# Fitting a nanobody to a Rhodococcus antitoxin

The surface covered by this nanobody combines strands, helices and connecting loops, with hydrophobic side chains scattered among charged ones. It belongs to a Rhodococcus antitoxin containing an Xre/MbcA/ParS-like toxin-binding domain, and the sequence here may be just one domain of that protein. None of these binders was made or assayed: the structures and binding effects were all computed.

Target sequence: MLYPNHPDADLRLKALREKVSLIRLPRGLNWEYPAFQFDIAARAVIPIAAYANVDLKAETDPWGALAWWETPIRIAGAQTPLELLARGQLTTRLVDILTAMRRQAM

Starting nanobody: QVQLVESGGGLVQPGGSLRLSCAASGSDFIYNSMGWYRQAPGKQRELVAHIVSSGNTTYADSVKGRFTISRDNAKNTVYLQMNSLKPEDTAVYYCNERDPFKLTGGLYSPDSYTSWGQGTQVTVSS

Folding the sequences together gives this model.
């Protein structure tokens, strides 16, 4: 049971809103969300994935955001952001570097 | 269960061409990225070419301009057209497929969302 008067509630709600940027794709008759974005055991969005998806504009360009997650990175030995996420090696600093590089190439 | 079947490898003279194919089954191919990797004896496996679900491609510097990766979503197949082959292209070539919807609990291992083919030998002999 949640206690609505938790002292950090407004800050947590702001952080959750910033983390709500998710990829979703049409799959059959439904919208489905790529599972790498979620911590299944915690039933929660993975914070670094939500962080990256803001810069990628995942709500308005879900295929472009997915392409970023799947694209090998030369400076990471041809690892993808998905592989870095899976190995616990994707940080906010690395996301900032990689998304800045993407914007410069556009 | 995902199965990847490579074909098209063989022996070819320098300057020749080969086309590799990788047919996927048991997966929802259109959402998945596909890659070709190669491994020569005594060397680490390396990326050759990669194609994301939306069609964008990435190439190793050593093959850029000579190799072309493509996908046919209707046939669940990815191709590698290899032109101007050189002896240093000799290796076992593997395709892989990564599924962004596939997870197993806890930390995600790359192996939990990546499937590999058995490999096909390409030999370029002078």
């Amino acid at each position: 049971m949640l206690y609505p008067n938790h002292p950090d509630a407004d800050l947590r709600l702001k952080a959750l809103r910033e983390k709500v940027s998710l990829i979703r794709l049409p799959r059959g008759l439904n919208w489905e969300y790529p599972a790498f974005q979620f911590d299944i055991a915690a039933r929660a969005v993975i914070p670094i994935a939500a962080y990256a998806n803001v810069d990628l504009k995942a709500e308005t360009d879900p295929w472009g955001a997915l392409a970023w997650w799947e694209t090998p990175i030369r400076i990471a030995g041809a690892q993808t952001p998905l592989e870095l996420l899976a190995r616990g090696q994707l940080t906010t600093r690395l996301v900032d570097i990689l998304t800045a590089m993407r914007r410069q190439a556009m | 269960q995902v199965q990847l079947v490579e074909s098209g490898g063989g022996l070819v003279q320098p300057g020749g061409s080969l086309r590799l194919s990788c047919a996927a089954s048991g997966s929802d191919f259109i959402y998945n990225s596909m890659g070709w990797y190669r491994q020569a004896p005594g060397k680490q496996r390396e990326l050759v070419a990669h194609i994301v679900s939306s069609g964008n491609t990435t190439y190793a510097d050593s093959v850029k301009g000579r190799f072309t990766i493509s996908r046919d979503n209707a046939k669940n197949t990815v191709y590698l057209q290899m032109n101007s082959l050189k002896p240093e292209d000799t290796a076992v070539y593997y395709c892989n497929e990564r599924d962004p919807f596939k997870l197993t609990g806890g930390l995600y291992s790359p192996d939990s969302y990546t499937s590999w083919g058995q490999g096909t030998q390409v030999t370029v002999s002078s």

Numbering runs sequentially along each chain rather than following an antibody scheme. A script chose each replacement and applied it to the running best, initially the starting nanobody.

## 1. Y31→G

The Y31→G variant, built from the starting nanobody, was predicted to be the weaker binder. In CDR1, Y31 had rested against target L25, R27 and W63 and hydrogen-bonded to the backbone of P26. Glycine has no side chain to do either job, which probably explains the loss, although the variant could not be placed reliably on the target.

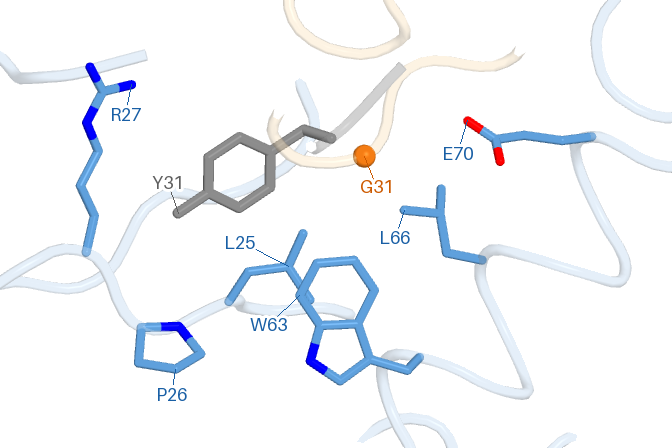
Y31→G beside target L25, P26, R27 and W63, with the old side chain gray, the new one orange and target residues blue, as in all close-ups. In every panel, a dashed line is a polar contact in that particular model; the text counts only contacts that most of the models share.

## 2. S109→N

S109→N left predicted binding about unchanged and was not kept. This CDR3 serine only grazed target A86, and asparagine did the same. Exchanging small polar side chains at the rim apparently mattered little.

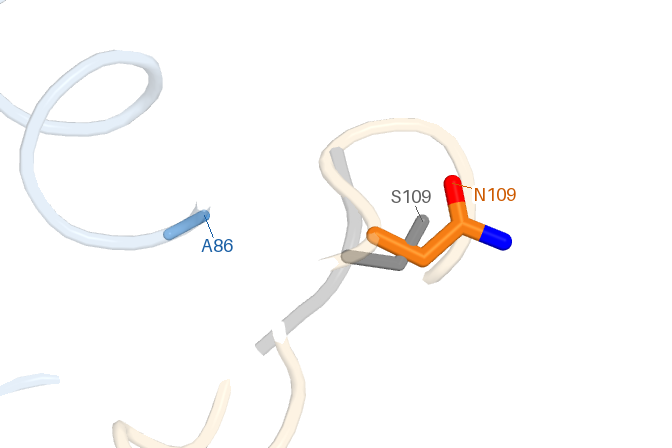
S109→N beside target A86.

## 3. S53→L

Predicted binding under S53→L was severely impaired. In CDR2, S53 had hydrogen-bonded to target E70 through both backbone and side chain. The variant's placement was too uncertain to read contacts from, but leucine lacks a hydroxyl and would likely crowd the carboxylate with hydrocarbon.

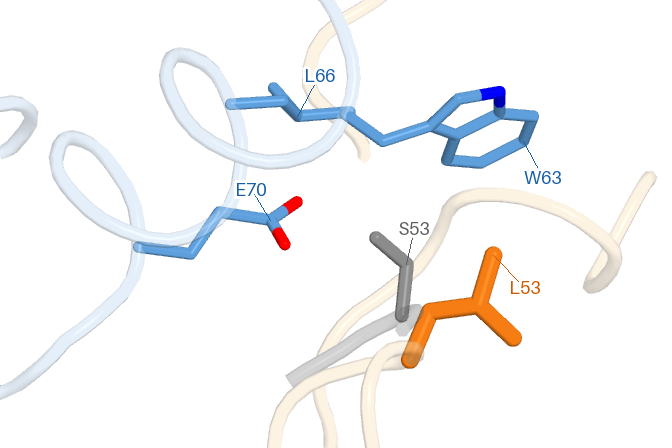
S53→L near target W63, L66 and E70.

## 4. L103→G

The L103→G variant was predicted to engage the target more strongly than the running best did, and took its place. The CDR3 leucine had leaned on target F36, whereas glycine merely brushed A35 and F36. Less contact does not explain a gain, though glycine's flexibility may have let the loop settle more comfortably.

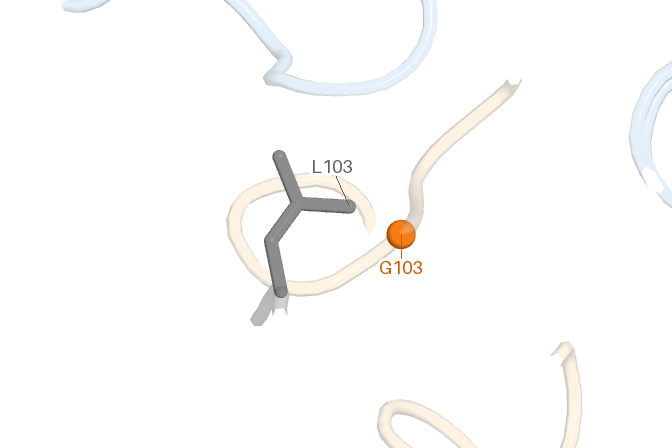
L103→G, with the old binder laid onto the new pose and no target residue near enough to draw.

## 5. D28→I

Built on the new running best, the D28→I variant was a far weaker binder in the prediction. The CDR1 aspartate had formed a salt bridge with target R27. Isoleucine touched that arginine but could not pair with its charge, and binder F101 lost its own contact with R27. Gains elsewhere (binder S53 bonding to target E70 again, binder P100 meeting target F36) did not compensate, suggesting that the charge pair matters.

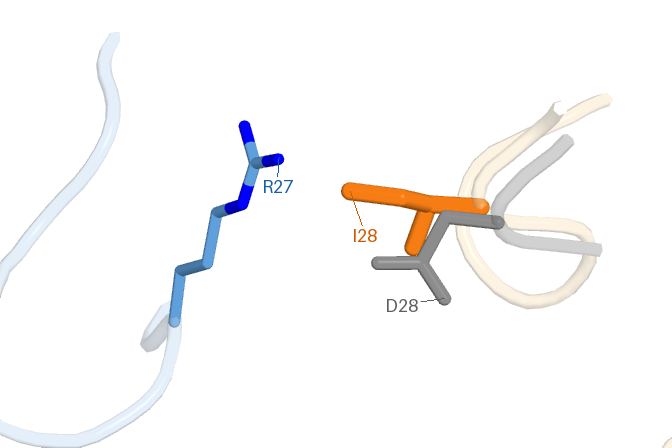
D28→I beside target R27.

## 6. Y31→F

Y31→F weakened predicted binding. Phenylalanine kept the ring's contacts with target L25, R27 and W63 but lost the hydrogen bond to the P26 backbone. The variant fell behind even though CDR2 gained contacts with target E70 and T71, so the tyrosine hydroxyl seems to contribute beyond what the ring provides.

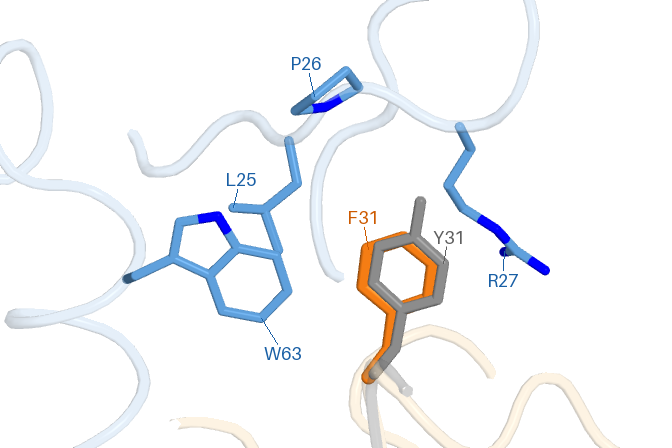
Y31→F among target L25, P26, R27 and W63.

## 7. F101→E

Modelled binding under F101→E was greatly impaired. The CDR3 phenylalanine had nestled among target L25, R27, E32, Y33 and P34. No dependable arrangement emerged for the variant. Glutamate presumably gave up that broad packing while bringing a negative charge close to E32.

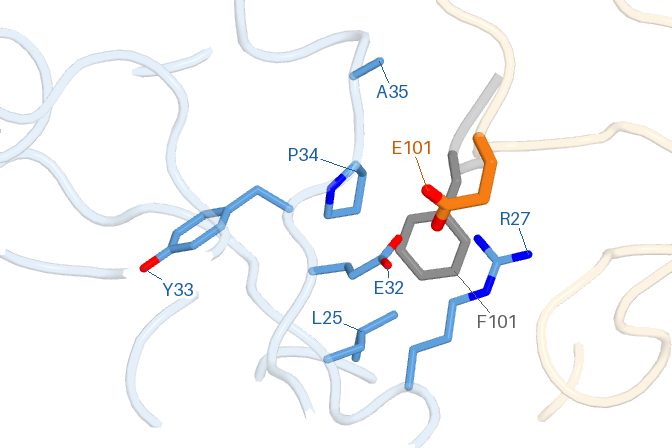
F101→E, with the variant laid onto the earlier design's pose among target L25, R27, E32, Y33, P34 and A35.

## 8. G106→S

The G106→S variant was predicted to engage the target about as strongly as the running best did, and was not kept. This CDR3 glycine skimmed target F38, D39 and I46, while serine skimmed only F38. Neither appeared to bear much of the load.

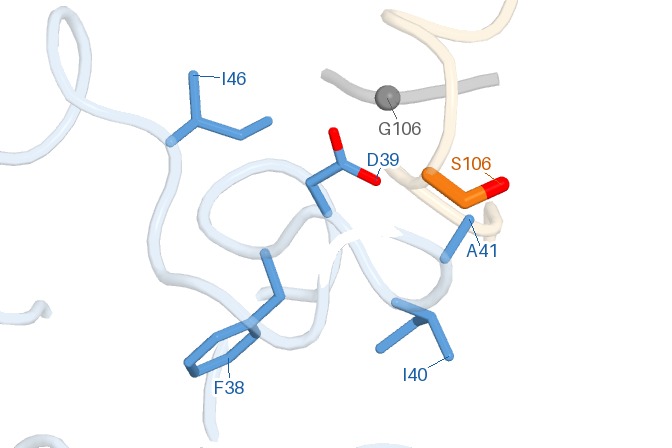
G106→S near target F38, D39, I40, A41 and I46.

## 9. Y113→F

The Y113→F variant came out as the stronger predicted binder and became the running best. The CDR3 tyrosine had been only in light contact with target L82, E83 and A86, but phenylalanine sat firmly against them. Dropping the hydroxyl may have let the ring approach the nonpolar leucine and alanine more closely. CDR2 may also have contributed, as binder V52 reached target T71 and binder S53 regained its hydrogen bonds to target E70.

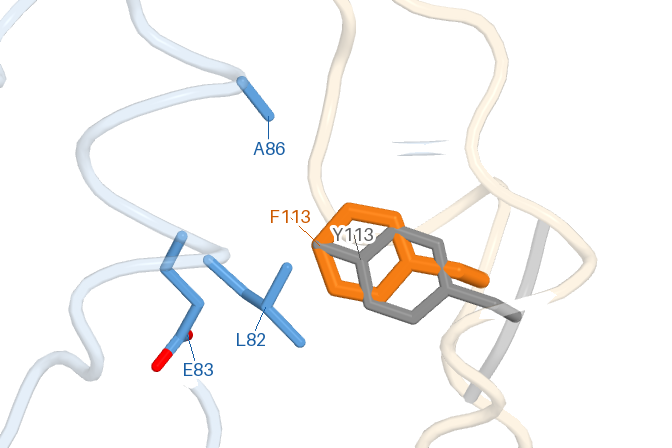
Y113→F against target L82, E83 and A86.

## 10. Y31→H

Y31→H sharply weakened computed binding. Histidine kept contact with target W63 but lost L25, R27 and the hydrogen bond to P26, and binder F101 also came away from R27. The smaller, more polar ring seemingly could not span the site as tyrosine did. The contacts do not explain why its setback was larger than glycine's had been.

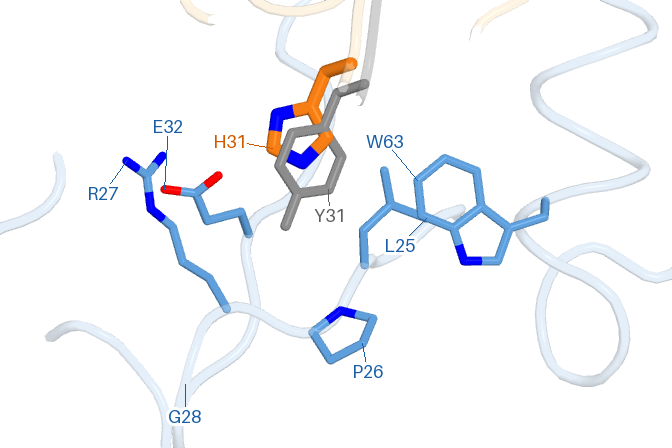
Y31→H near target L25, P26, R27, G28, E32 and W63.

## 11. R98→L

Predicted binding under R98→L was impaired. The CDR3 arginine had lain against target E83 and formed a salt bridge with it. Leucine touched a wider patch, T80, L82 and E83, but the added packing apparently did not repay the lost charge pair.

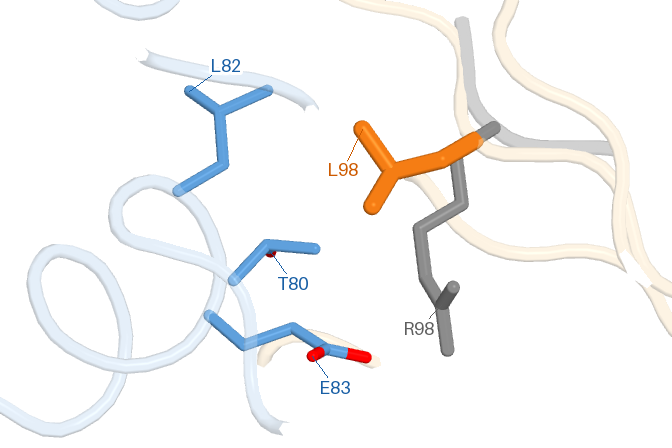
R98→L beside target T80, L82 and E83.

## 12. P100→F

The P100→F variant was expected to engage the target far less strongly than the running best did. In CDR3, P100 had fitted against target F36 and L66 while its backbone hydrogen-bonded to that of A35. The variant's position on the target was unreliable, so the cause is uncertain. Phenylalanine may be too bulky here, and it also removes proline's restraint on the loop.

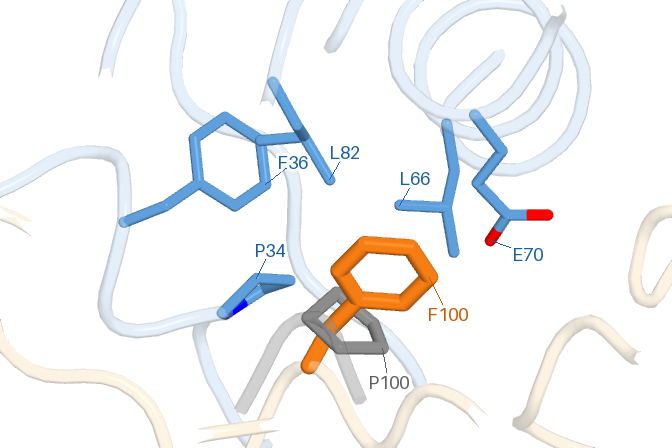
P100→F near target P34, F36, L66, E70 and L82.

## 13. P110→M

The P110→M variant was modelled as a much weaker binder than the running best. This CDR3 proline had pressed against target E83 and R87, whereas methionine made no lasting contact despite its length. The rigid ring probably helped hold this part of the loop against the target helix.

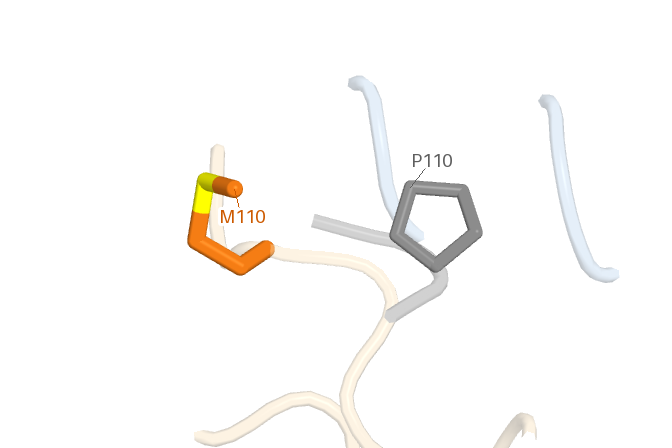
P110→M, with the old binder laid onto the new pose and no target residue near enough to draw.

## 14. H50→I

H50→I greatly weakened predicted binding. The CDR2 histidine had rested on target P72 and hydrogen-bonded to the backbone of E70, and isoleucine kept only the P72 contact. Binder L47, V52 and P110 also lost touch with target A78, T71 and R87, respectively. That spread suggests histidine helped seat the whole binding face.

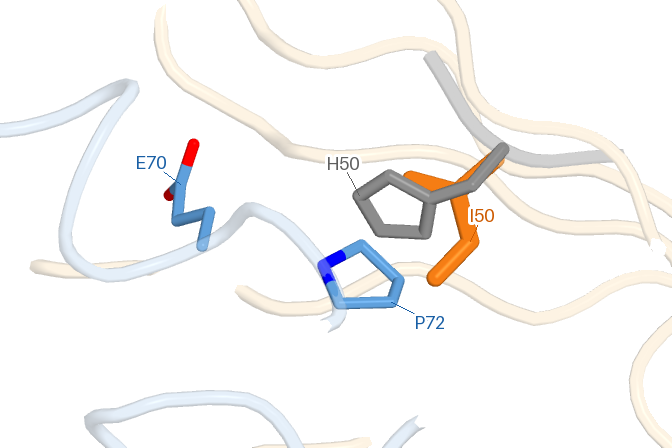
H50→I beside target E70 and P72.

## 15. F101→H

Computed binding under F101→H was badly impaired. Histidine still touched target E32 and P34 and even added a hydrogen bond to E32. However, it lost L25, R27 and Y33, and binder Y31 slipped off R27. Taken with the glutamate result, this suggests the site needs broad hydrophobic coverage more than a polar partner.

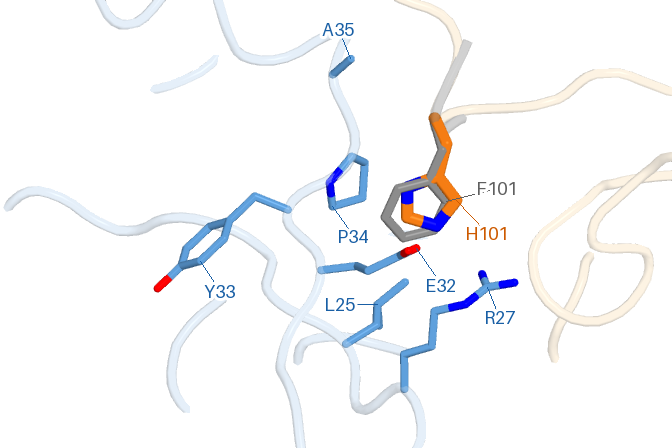
F101→H among target L25, R27, E32, Y33, P34 and A35.

## 16. L107→Q

The L107→Q variant was predicted to engage the target more strongly than the running best did, and was carried forward. The CDR3 leucine had only grazed target A86, R87 and G88, and glutamine made no persistent contact. The contacts therefore do not account for the gain. A polar side chain may simply suit a largely exposed position better.

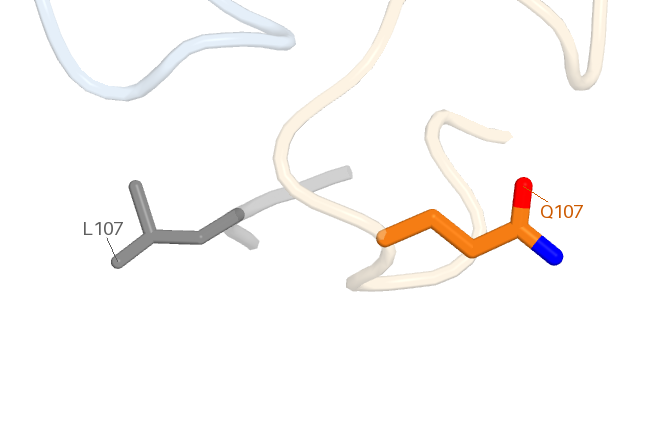
L107→Q, with the old binder laid onto the new pose and no target residue near enough to draw.

## 17. Q107→S

The Q107→S variant was predicted to be neither appreciably stronger nor weaker than the running best, so glutamine stayed. Serine lightly touched target A86, where glutamine had held no consistent contact. The tie fits the idea that this position benefits from polarity rather than from a specific interaction.

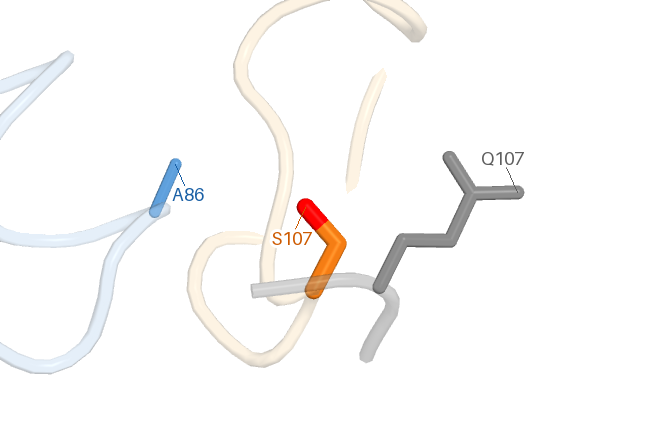
Q107→S beside target A86.

## The best design and what this target wants

The best design carried L103→G/L107→Q/Y113→F, all in CDR3. It was predicted to bind far better than the starting nanobody, with a confidently modelled interface.

Final nanobody: QVQLVESGGGLVQPGGSLRLSCAASGSDFIYNSMGWYRQAPGKQRELVAHIVSSGNTTYADSVKGRFTISRDNAKNTVYLQMNSLKPEDTAVYYCNERDPFKGTGGQYSPDSFTSWGQGTQVTVSS

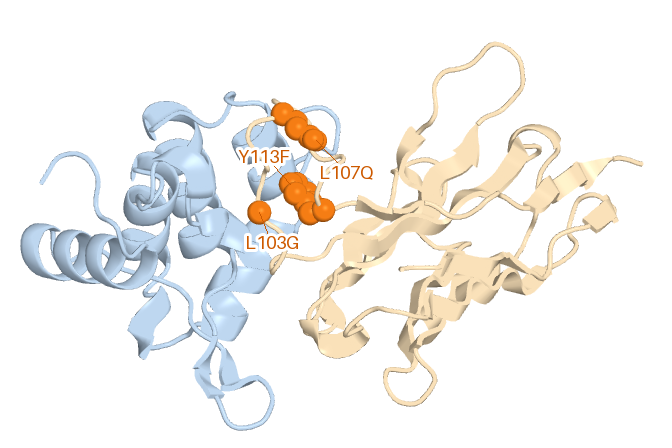
The final complex, with the target pale blue, the binder pale orange and the side chains that differ from the start shown as orange spheres.

Around target L25 and R27, the predictions favor aromatic rings at binder positions 31 and 101. Position 31 did best with tyrosine, whose hydroxyl can reach the target's P26 backbone, and position 101 with phenylalanine. Phenylalanine was also preferred at binder position 113, against target L82 and A86.

They likewise favor complementary polar partners: binder D28 for target R27, binder R98 for target E83, and binder H50 and S53 around target E70. Binder P100 and P110 appear to supply compact packing and loop shape. Framework L47 and D61 also meet the target, at P72/A78 and R74 respectively, but were never varied.

At the CDR3 margins, the predictions favor glycine at 103 and a polar residue at 107, with room for modest changes at 106 and 109. They argue against exchanging salt bridges or hydrogen bonds for hydrophobic bulk, replacing either contact proline, or putting smaller or more polar side chains in place of binder Y31 and F101.